User: The target is an acylphosphatase from Lactobacillus, and the binder is a nanobody.

Target sequence: METWKLVVSGLVQGVGFRWSVLNYAQSLGINGTVKNNADSTVTIILQADKQTVNSFIQNLPKHISPFAKIENIQAEELPGVEKMHDFHVLY

Starting nanobody: EVQLVESGGGLVQPGRSLTLSCAASGSTISTAAMGWYRQAPGKQRELVAAILGSRTNYADSVKGRFTISRDNAKNSIYLQMNSLRPEDTALYYCARWPGEDVPYYYWGQGTQVTVSS

The two are predicted to dock like this:
């Protein structure tokens, strides 16, 4: 099981974005986390294969608040991450 | 359980007005992102209008004709639809976006608006 880190930039804090991500990931049965970063970006951790992660990225704009705007998503695989068992918001 | 109940739809002539209402129960809406979607037969559901706090967002096709508002005391949102056109014919849905206190989408059953001569 691969682990992918997505760093999302844009209008993504204070607009319900993390909760939209939570809802979408849970609907797909994907485990991981989502967190606001100090630099106004959001980090999403997904435990899924690359094809599933690419689909998540493609469809994410359809599943977020109209008050949020994704400008960029940078993705990288993380090695050595232990298996997660749910999806939740980190603070 | 959060429930959203729409009302106010009907058959109207082009150029007329309607007001849609959406009453929410099970959670307050004062800090929620709320809105209206519509779906015409054979088309995908589209966002019409949304409200979060004092911020509003409108589809280009309705801007200047439709106004979304919220009444926190009645736990309701409204859509004032003026200068209705046949292309506004659709099933209109009230929606609530996920947030910290209610982390799921909620949808109403829809109310039909038909604009025809």

Where do they meet?

Advisor: The target's site includes the helical residues Trp19, Ser20, Asn23 and His63, and a loop carrying Ser65, Pro66 and Phe67. The nanobody's CDR1 and CDR2 gather around the target's Phe67, while CDR3 reaches both the loop and the helices. Numbering is sequential along each chain and follows no antibody scheme. All structures and outcomes here are computed predictions, untested by experiment.

User: What does the first step, I51Y+L52I, do to the nanobody?

Advisor: In CDR2, Ile51 only grazes the target's Phe67, while Leu52 rests against it. The pair ranks worse, so the starting design stays. No reliable binding pose emerges. Either the added bulk at 51 or the altered branching at 52 could disturb the fit around the ring.

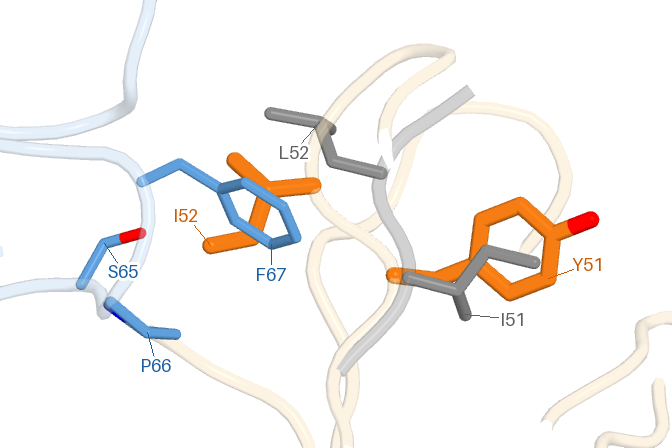
I51Y+L52I laid onto the earlier pose, with old side chains gray, new ones orange, and target Ser65, Pro66 and Phe67 blue. Here and below, any dashes link polar atoms that lie close in one sampled model; the text counts only contacts that most of the models share.

User: What about R55I+W97L?

Advisor: Arg55 in CDR2 lies against the target's Phe67, and Trp97 in CDR3 covers its Ser65 and Pro66. This variant is predicted to bind more weakly than the start, and its placement is uncertain. Both side chains shrink, which may leave the target loop less well covered.

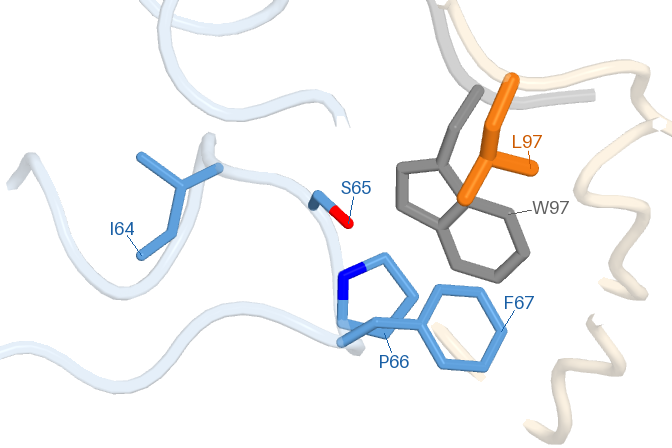
W97L beside target Ile64, Ser65, Pro66 and Phe67.

User: And A50W+Y104N?

Advisor: Ala50 in CDR2 sits against the target's Pro66 and Phe67, while Tyr104 in CDR3 just brushes its Asn23. The step ranks worse than the start and yields no dependable pose. Tryptophan may be too large for the alanine's space, though its effect is not isolated.

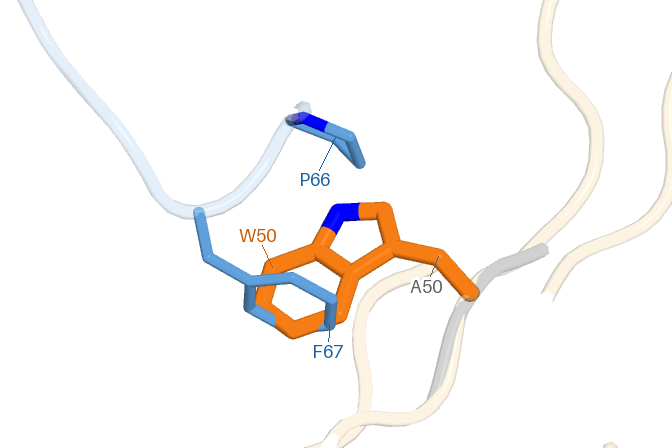
A50W overlaid on the earlier pose, with target Pro66 and Phe67.

User: How does N57F+G99S fare?

Advisor: Asn57 in CDR2 contacts the target's Phe67, and Gly99 in CDR3 hardly reaches its Trp19. The variant is predicted to bind more tightly and becomes the best design so far, carrying both mutations forward. Phe57 meets the target's Pro66 as well as Phe67, whereas Ser99 remains peripheral. Aromatic rings pack well against proline and other aromatics, so Phe57 offers a plausible explanation, but serine could also help by restraining CDR3.

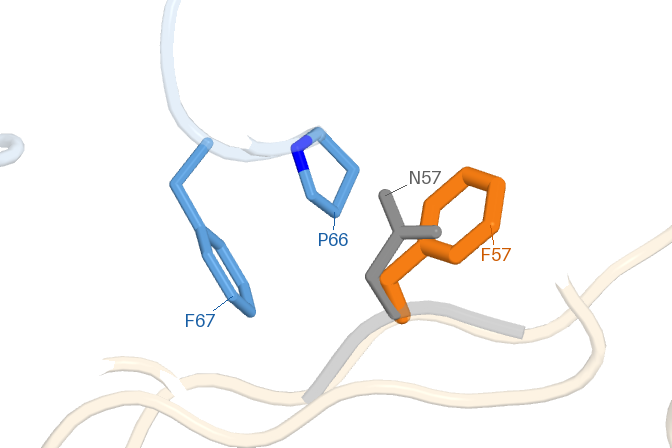
N57F with target Pro66 and Phe67.

User: What happens with P98H+S99W?

Advisor: Pro98 in CDR3 nestles against the target's Trp19, Ser20 and Asn23, while Ser99 skims that same tryptophan. The pair ranks far worse than the best design so far. The complex is too uncertain to read, but losing proline could remove both a compact contact and a brace for CDR3.

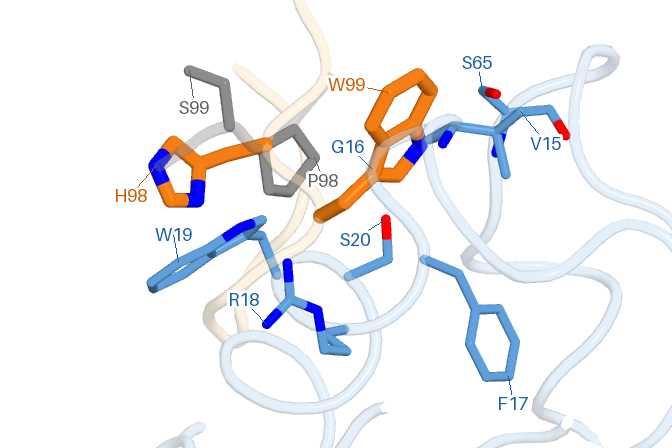
P98H+S99W on the earlier pose, near target residues including Trp19, Ser20 and Ser65.

User: What about W97L+Y105Q?

Advisor: The binder's Trp97 covers target Ser65 and Pro66. Its Tyr105, also in CDR3, leans on target His63 and hydrogen-bonds to that residue's backbone. The step is predicted to be very damaging, leaving no trustworthy pose. Removing both aromatic rings may cost too much packing, but their shares cannot be separated here.

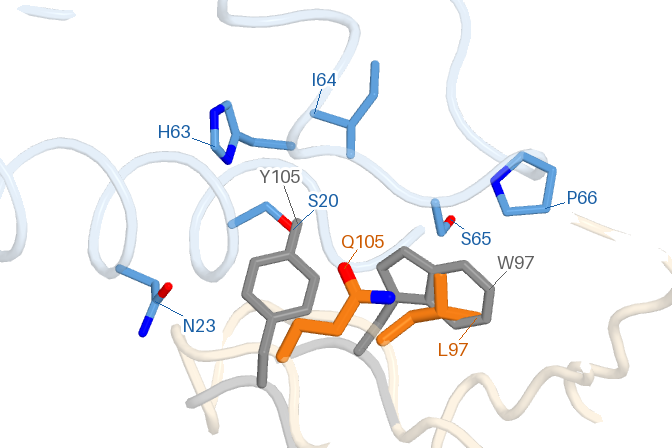
W97L+Y105Q on the earlier pose, near target Asn23, His63, Ser65 and Pro66.

User: And S99R alone?

Advisor: The binder's Ser99 makes only glancing contact with target Trp19. With arginine there, the design is predicted to bind much more weakly and has no settled placement. The old contact does not explain so large a loss. A positive charge may be unwelcome at this point in CDR3.

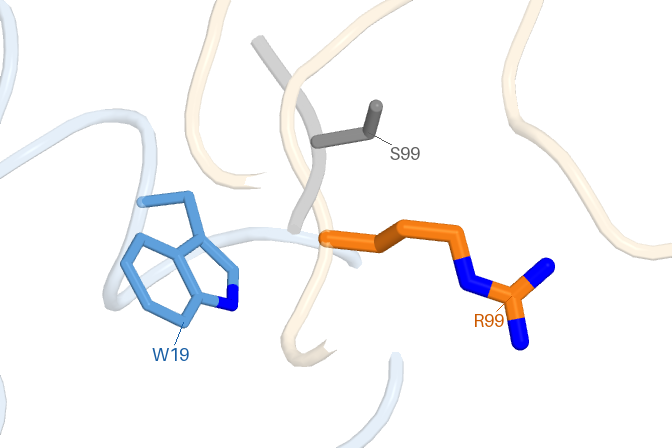
S99R beside target Trp19.

User: How does I51A+Y105D do?

Advisor: The binder's Ile51 grazes target Phe67, and its Tyr105 has the packing and hydrogen bond with target His63. This ranks far worse than the best design so far. Without a reliable pose the cause is open: alanine might weaken the support beneath CDR2, or aspartate might put a charge where it lacks a partner.

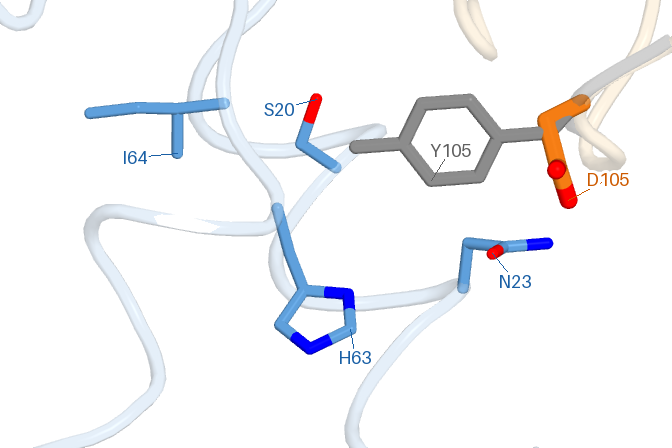
Y105D on the earlier pose, with target Ser20, Asn23, His63 and Ile64.

User: What does T56V+P103F do?

Advisor: Thr56 in CDR2 lies at the fringe of target Phe67, and the backbone of Pro103 in CDR3 hydrogen-bonds to target Asn23. The pair is predicted to be damaging. Val56 stays marginal, while Phe103 keeps the hydrogen bond and adds contact with target Leu22. These contacts do not account for the decline, though losing proline's rigidity or threonine's hydroxyl might.

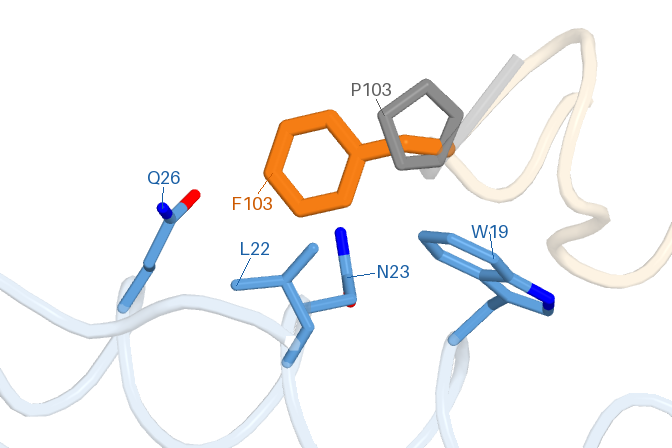
P103F with target Trp19, Leu22, Asn23 and Gln26.

User: And A50M+S99W?

Advisor: The binder's Ala50 sits against target Pro66 and Phe67, and its Ser99 skims target Trp19. The result ranks worse than the best design so far. Met50 keeps the alanine's partners, and Trp99 reaches target Val15 and Gly16. Elsewhere, the binder's Trp97 gains target Ser20 and its Pro103 gains target Trp19, but its Ala33 loses target Phe67 and its Pro98 loses target Ser20 and Asn23. The larger side chains seem to shift the nanobody, trading established contacts for less useful ones.

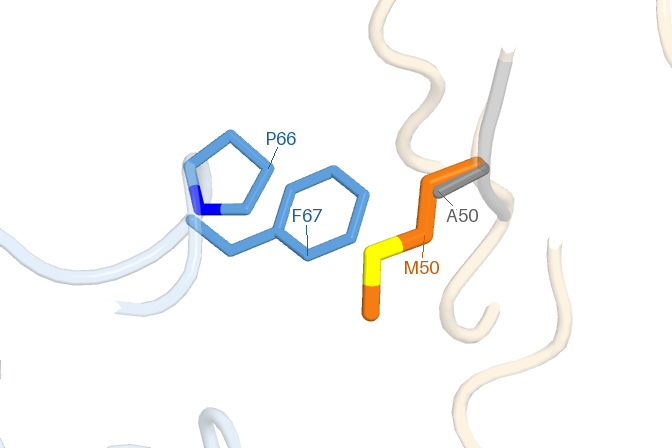
A50M with target Pro66 and Phe67, the old binder laid onto the new pose.

User: What about L52H+E100R?

Advisor: The binder's Leu52 rests on target Phe67. Glu100 in CDR3 lies against target Trp19 and hydrogen-bonds to target Tyr91. The variant is predicted to bind more weakly. Both new residues keep those interactions, and Arg100 adds packing against that tyrosine, but the binder's Ala33 loses target Phe67. The more polar histidine may loosen the fit around that ring, or the charge reversal may be costly.

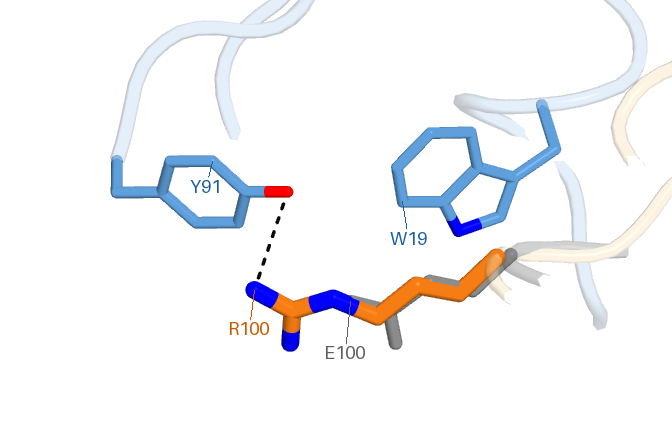
E100R with target Trp19 and Tyr91.

User: How does L52K+W97L fare?

Advisor: Both binder residues hold the target loop, Leu52 at its Phe67 and Trp97 at its Ser65 and Pro66. This step ranks far worse, and no clear binding mode emerges. A charge beside the target's phenyl ring and a smaller side chain at 97 could each undermine the packing.

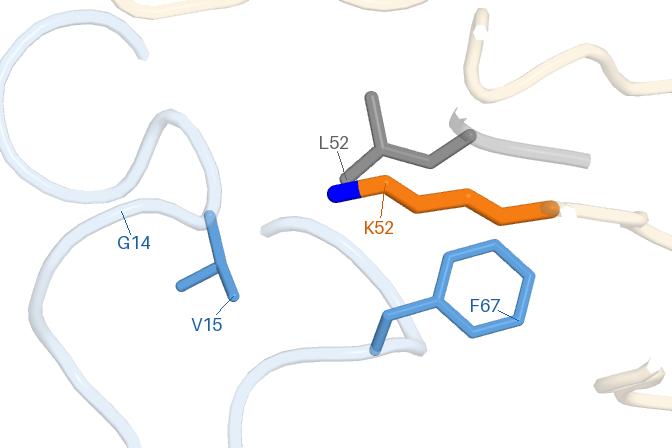
L52K near target Gly14, Val15 and Phe67.

User: And L52S+W97L?

Advisor: The same contacts are at stake: binder Leu52 with target Phe67, and binder Trp97 with target Ser65 and Pro66. The pair is predicted to be very damaging, with the pose again unresolved. Serine is small and neutral, so lost nonpolar surface is a simpler explanation for both steps than charge.

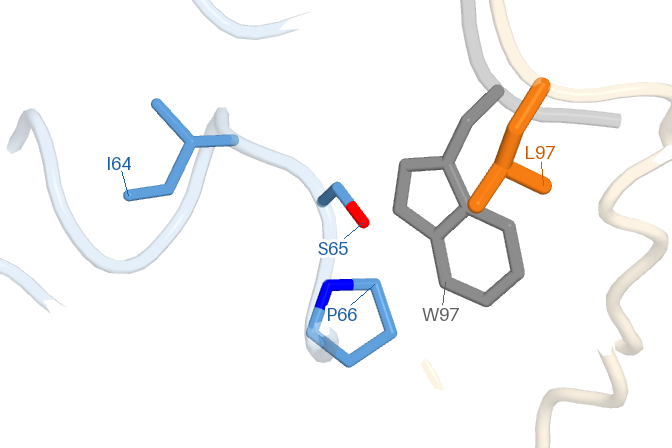
W97L with target Ile64, Ser65 and Pro66.

User: What happens with A33Y+W97T?

Advisor: Ala33 in CDR1 touches target Phe67, next to where the binder's Trp97 covers target Ser65 and Pro66. The variant is predicted to bind much more weakly and cannot be placed reliably. Tyrosine may crowd the target loop, while threonine offers little of tryptophan's broad face.

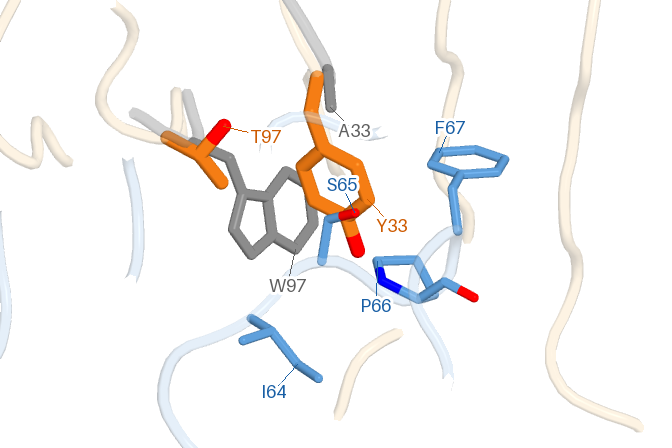
A33Y+W97T on the earlier pose, with target Ile64, Ser65, Pro66 and Phe67.

User: What about L52I+T56Y?

Advisor: The binder's Leu52 presses against target Phe67, which its Thr56 only brushes. This ranks far worse than the best design so far and gives no convincing pose. Isoleucine is as hydrophobic as leucine but branches nearer the backbone, so shape may matter. The bulky Tyr56 could also be responsible.

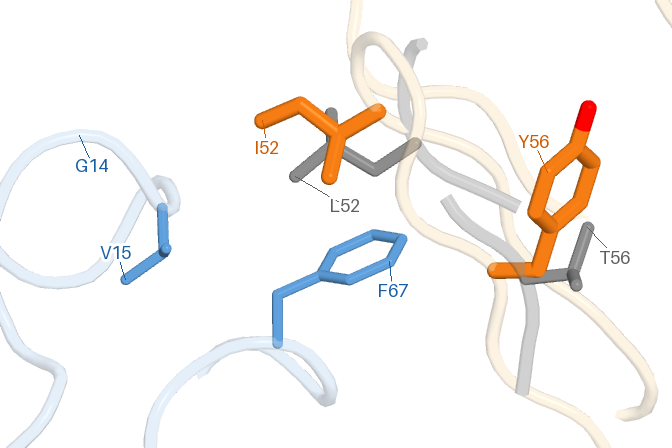
L52I+T56Y near target Gly14, Val15 and Phe67.

User: And Y104K alone?

Advisor: The binder's Tyr104 makes only light contact with target Asn23. The mutation is predicted to be advantageous and joins N57F+G99S in the best design so far. Lys104 is just as peripheral. The binder's Pro103 gains packing against target Leu22 but loses its backbone hydrogen bond to target Asn23, and its Tyr105 loses the hydrogen bond to target His63. The contacts give no clear reason for the gain. Perhaps a flexible, water-friendly side chain lets CDR3 settle more comfortably.

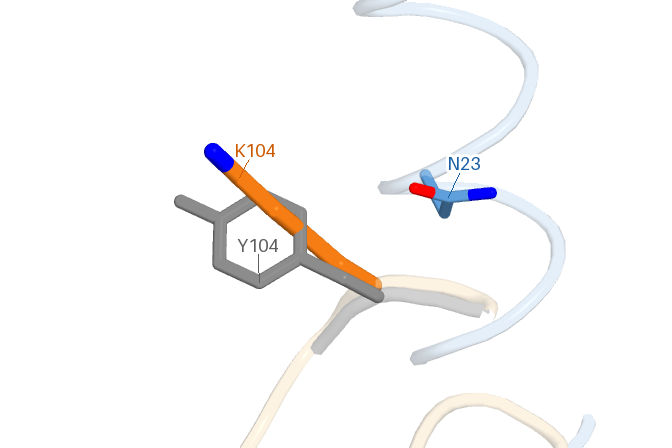
Y104K beside target Asn23.

User: How does L52I+T56V do?

Advisor: The binder's Leu52 still rests on target Phe67, with its Thr56 at the margin. Against the new best design so far, this is predicted to bind much more weakly, with no dependable pose. Every variant containing Ile52 loses its pose, whereas Val56 appears earlier in one that keeps it. That casts suspicion on isoleucine's shape without isolating it.

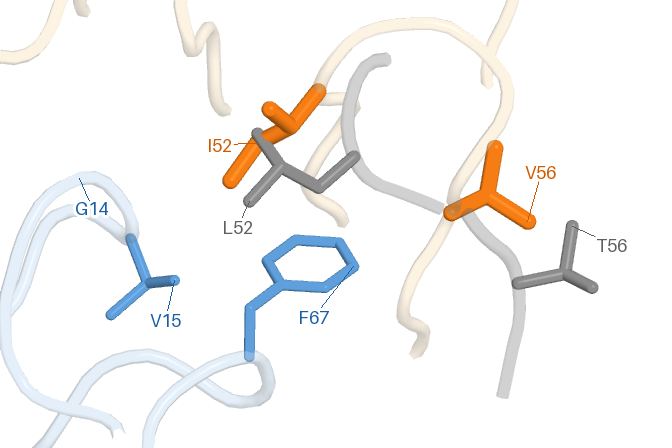
L52I+T56V near target Gly14, Val15 and Phe67.

User: What does D101N+Y105Q do?

Advisor: Asp101 in CDR3 has no lasting contact with the target, and the binder's Tyr105 now only grazes target Asn23. The pair ranks better and is kept. Asn101 likewise has no steady partner, and Gln105 remains marginal, so direct contacts do not explain the gain. Removing a negative charge or an underused aromatic ring might help. Since Gln105 is acceptable here, W97L looks the likelier problem in W97L+Y105Q, although that step also removes a hydrogen bond that is already absent here.

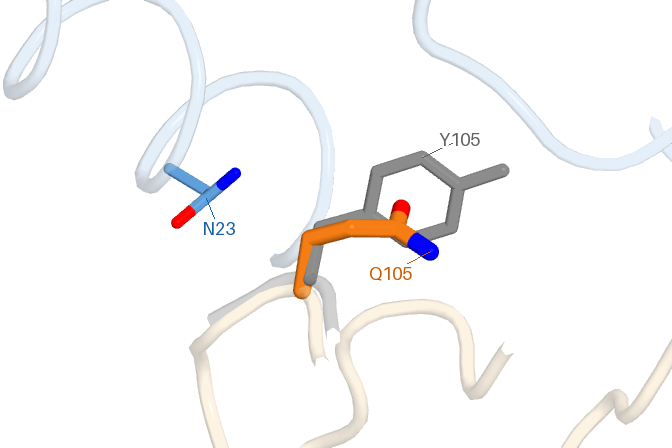
Y105Q beside target Asn23.

User: Which design is best overall?

Advisor: The one carrying N57F+G99S+D101N+Y104K+Y105Q. It ranks far better than the start, and its interface is predicted with confidence.

Final nanobody: EVQLVESGGGLVQPGRSLTLSCAASGSTISTAAMGWYRQAPGKQRELVAAILGSRTFYADSVKGRFTISRDNAKNSIYLQMNSLRPEDTALYYCARWPSENVPKQYWGQGTQVTVSS

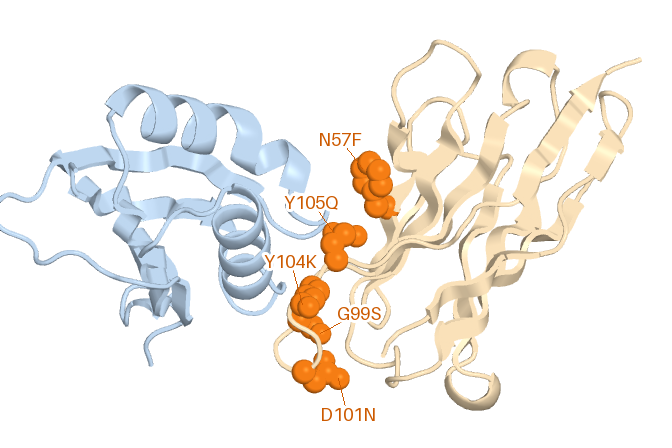
The whole final complex, with the target pale blue, the binder pale orange and side chains that differ from the start as orange spheres.

User: What does this target want from a binder?

Advisor: The predictions favor a close, largely nonpolar fit around the target's Pro66 and Phe67. The binder supplies it with small alanines at 33 and 50, framework Leu47, Leu52, the long side chain of Arg55 and an aromatic ring at 57. Its broad Trp97 covers target Ile64, Ser65 and Pro66. On the helix, the binder's compact Pro98 meets target Trp19, Ser20 and Asn23, and its Glu100 also rests on that tryptophan.

Around the edge of the binder's CDR3, the predictions favor polar residues: Ser99, Asn101, Lys104 and Gln105, of which only lysine has an isolated benefit. They disfavor arginine at 99 and, on the evidence of paired mutations, enlarging 33 or 50, shrinking Trp97, or replacing Leu52 or Pro98. Extra contacts alone do not ensure a better prediction, so the favored approach is to preserve the central packing and vary the margins.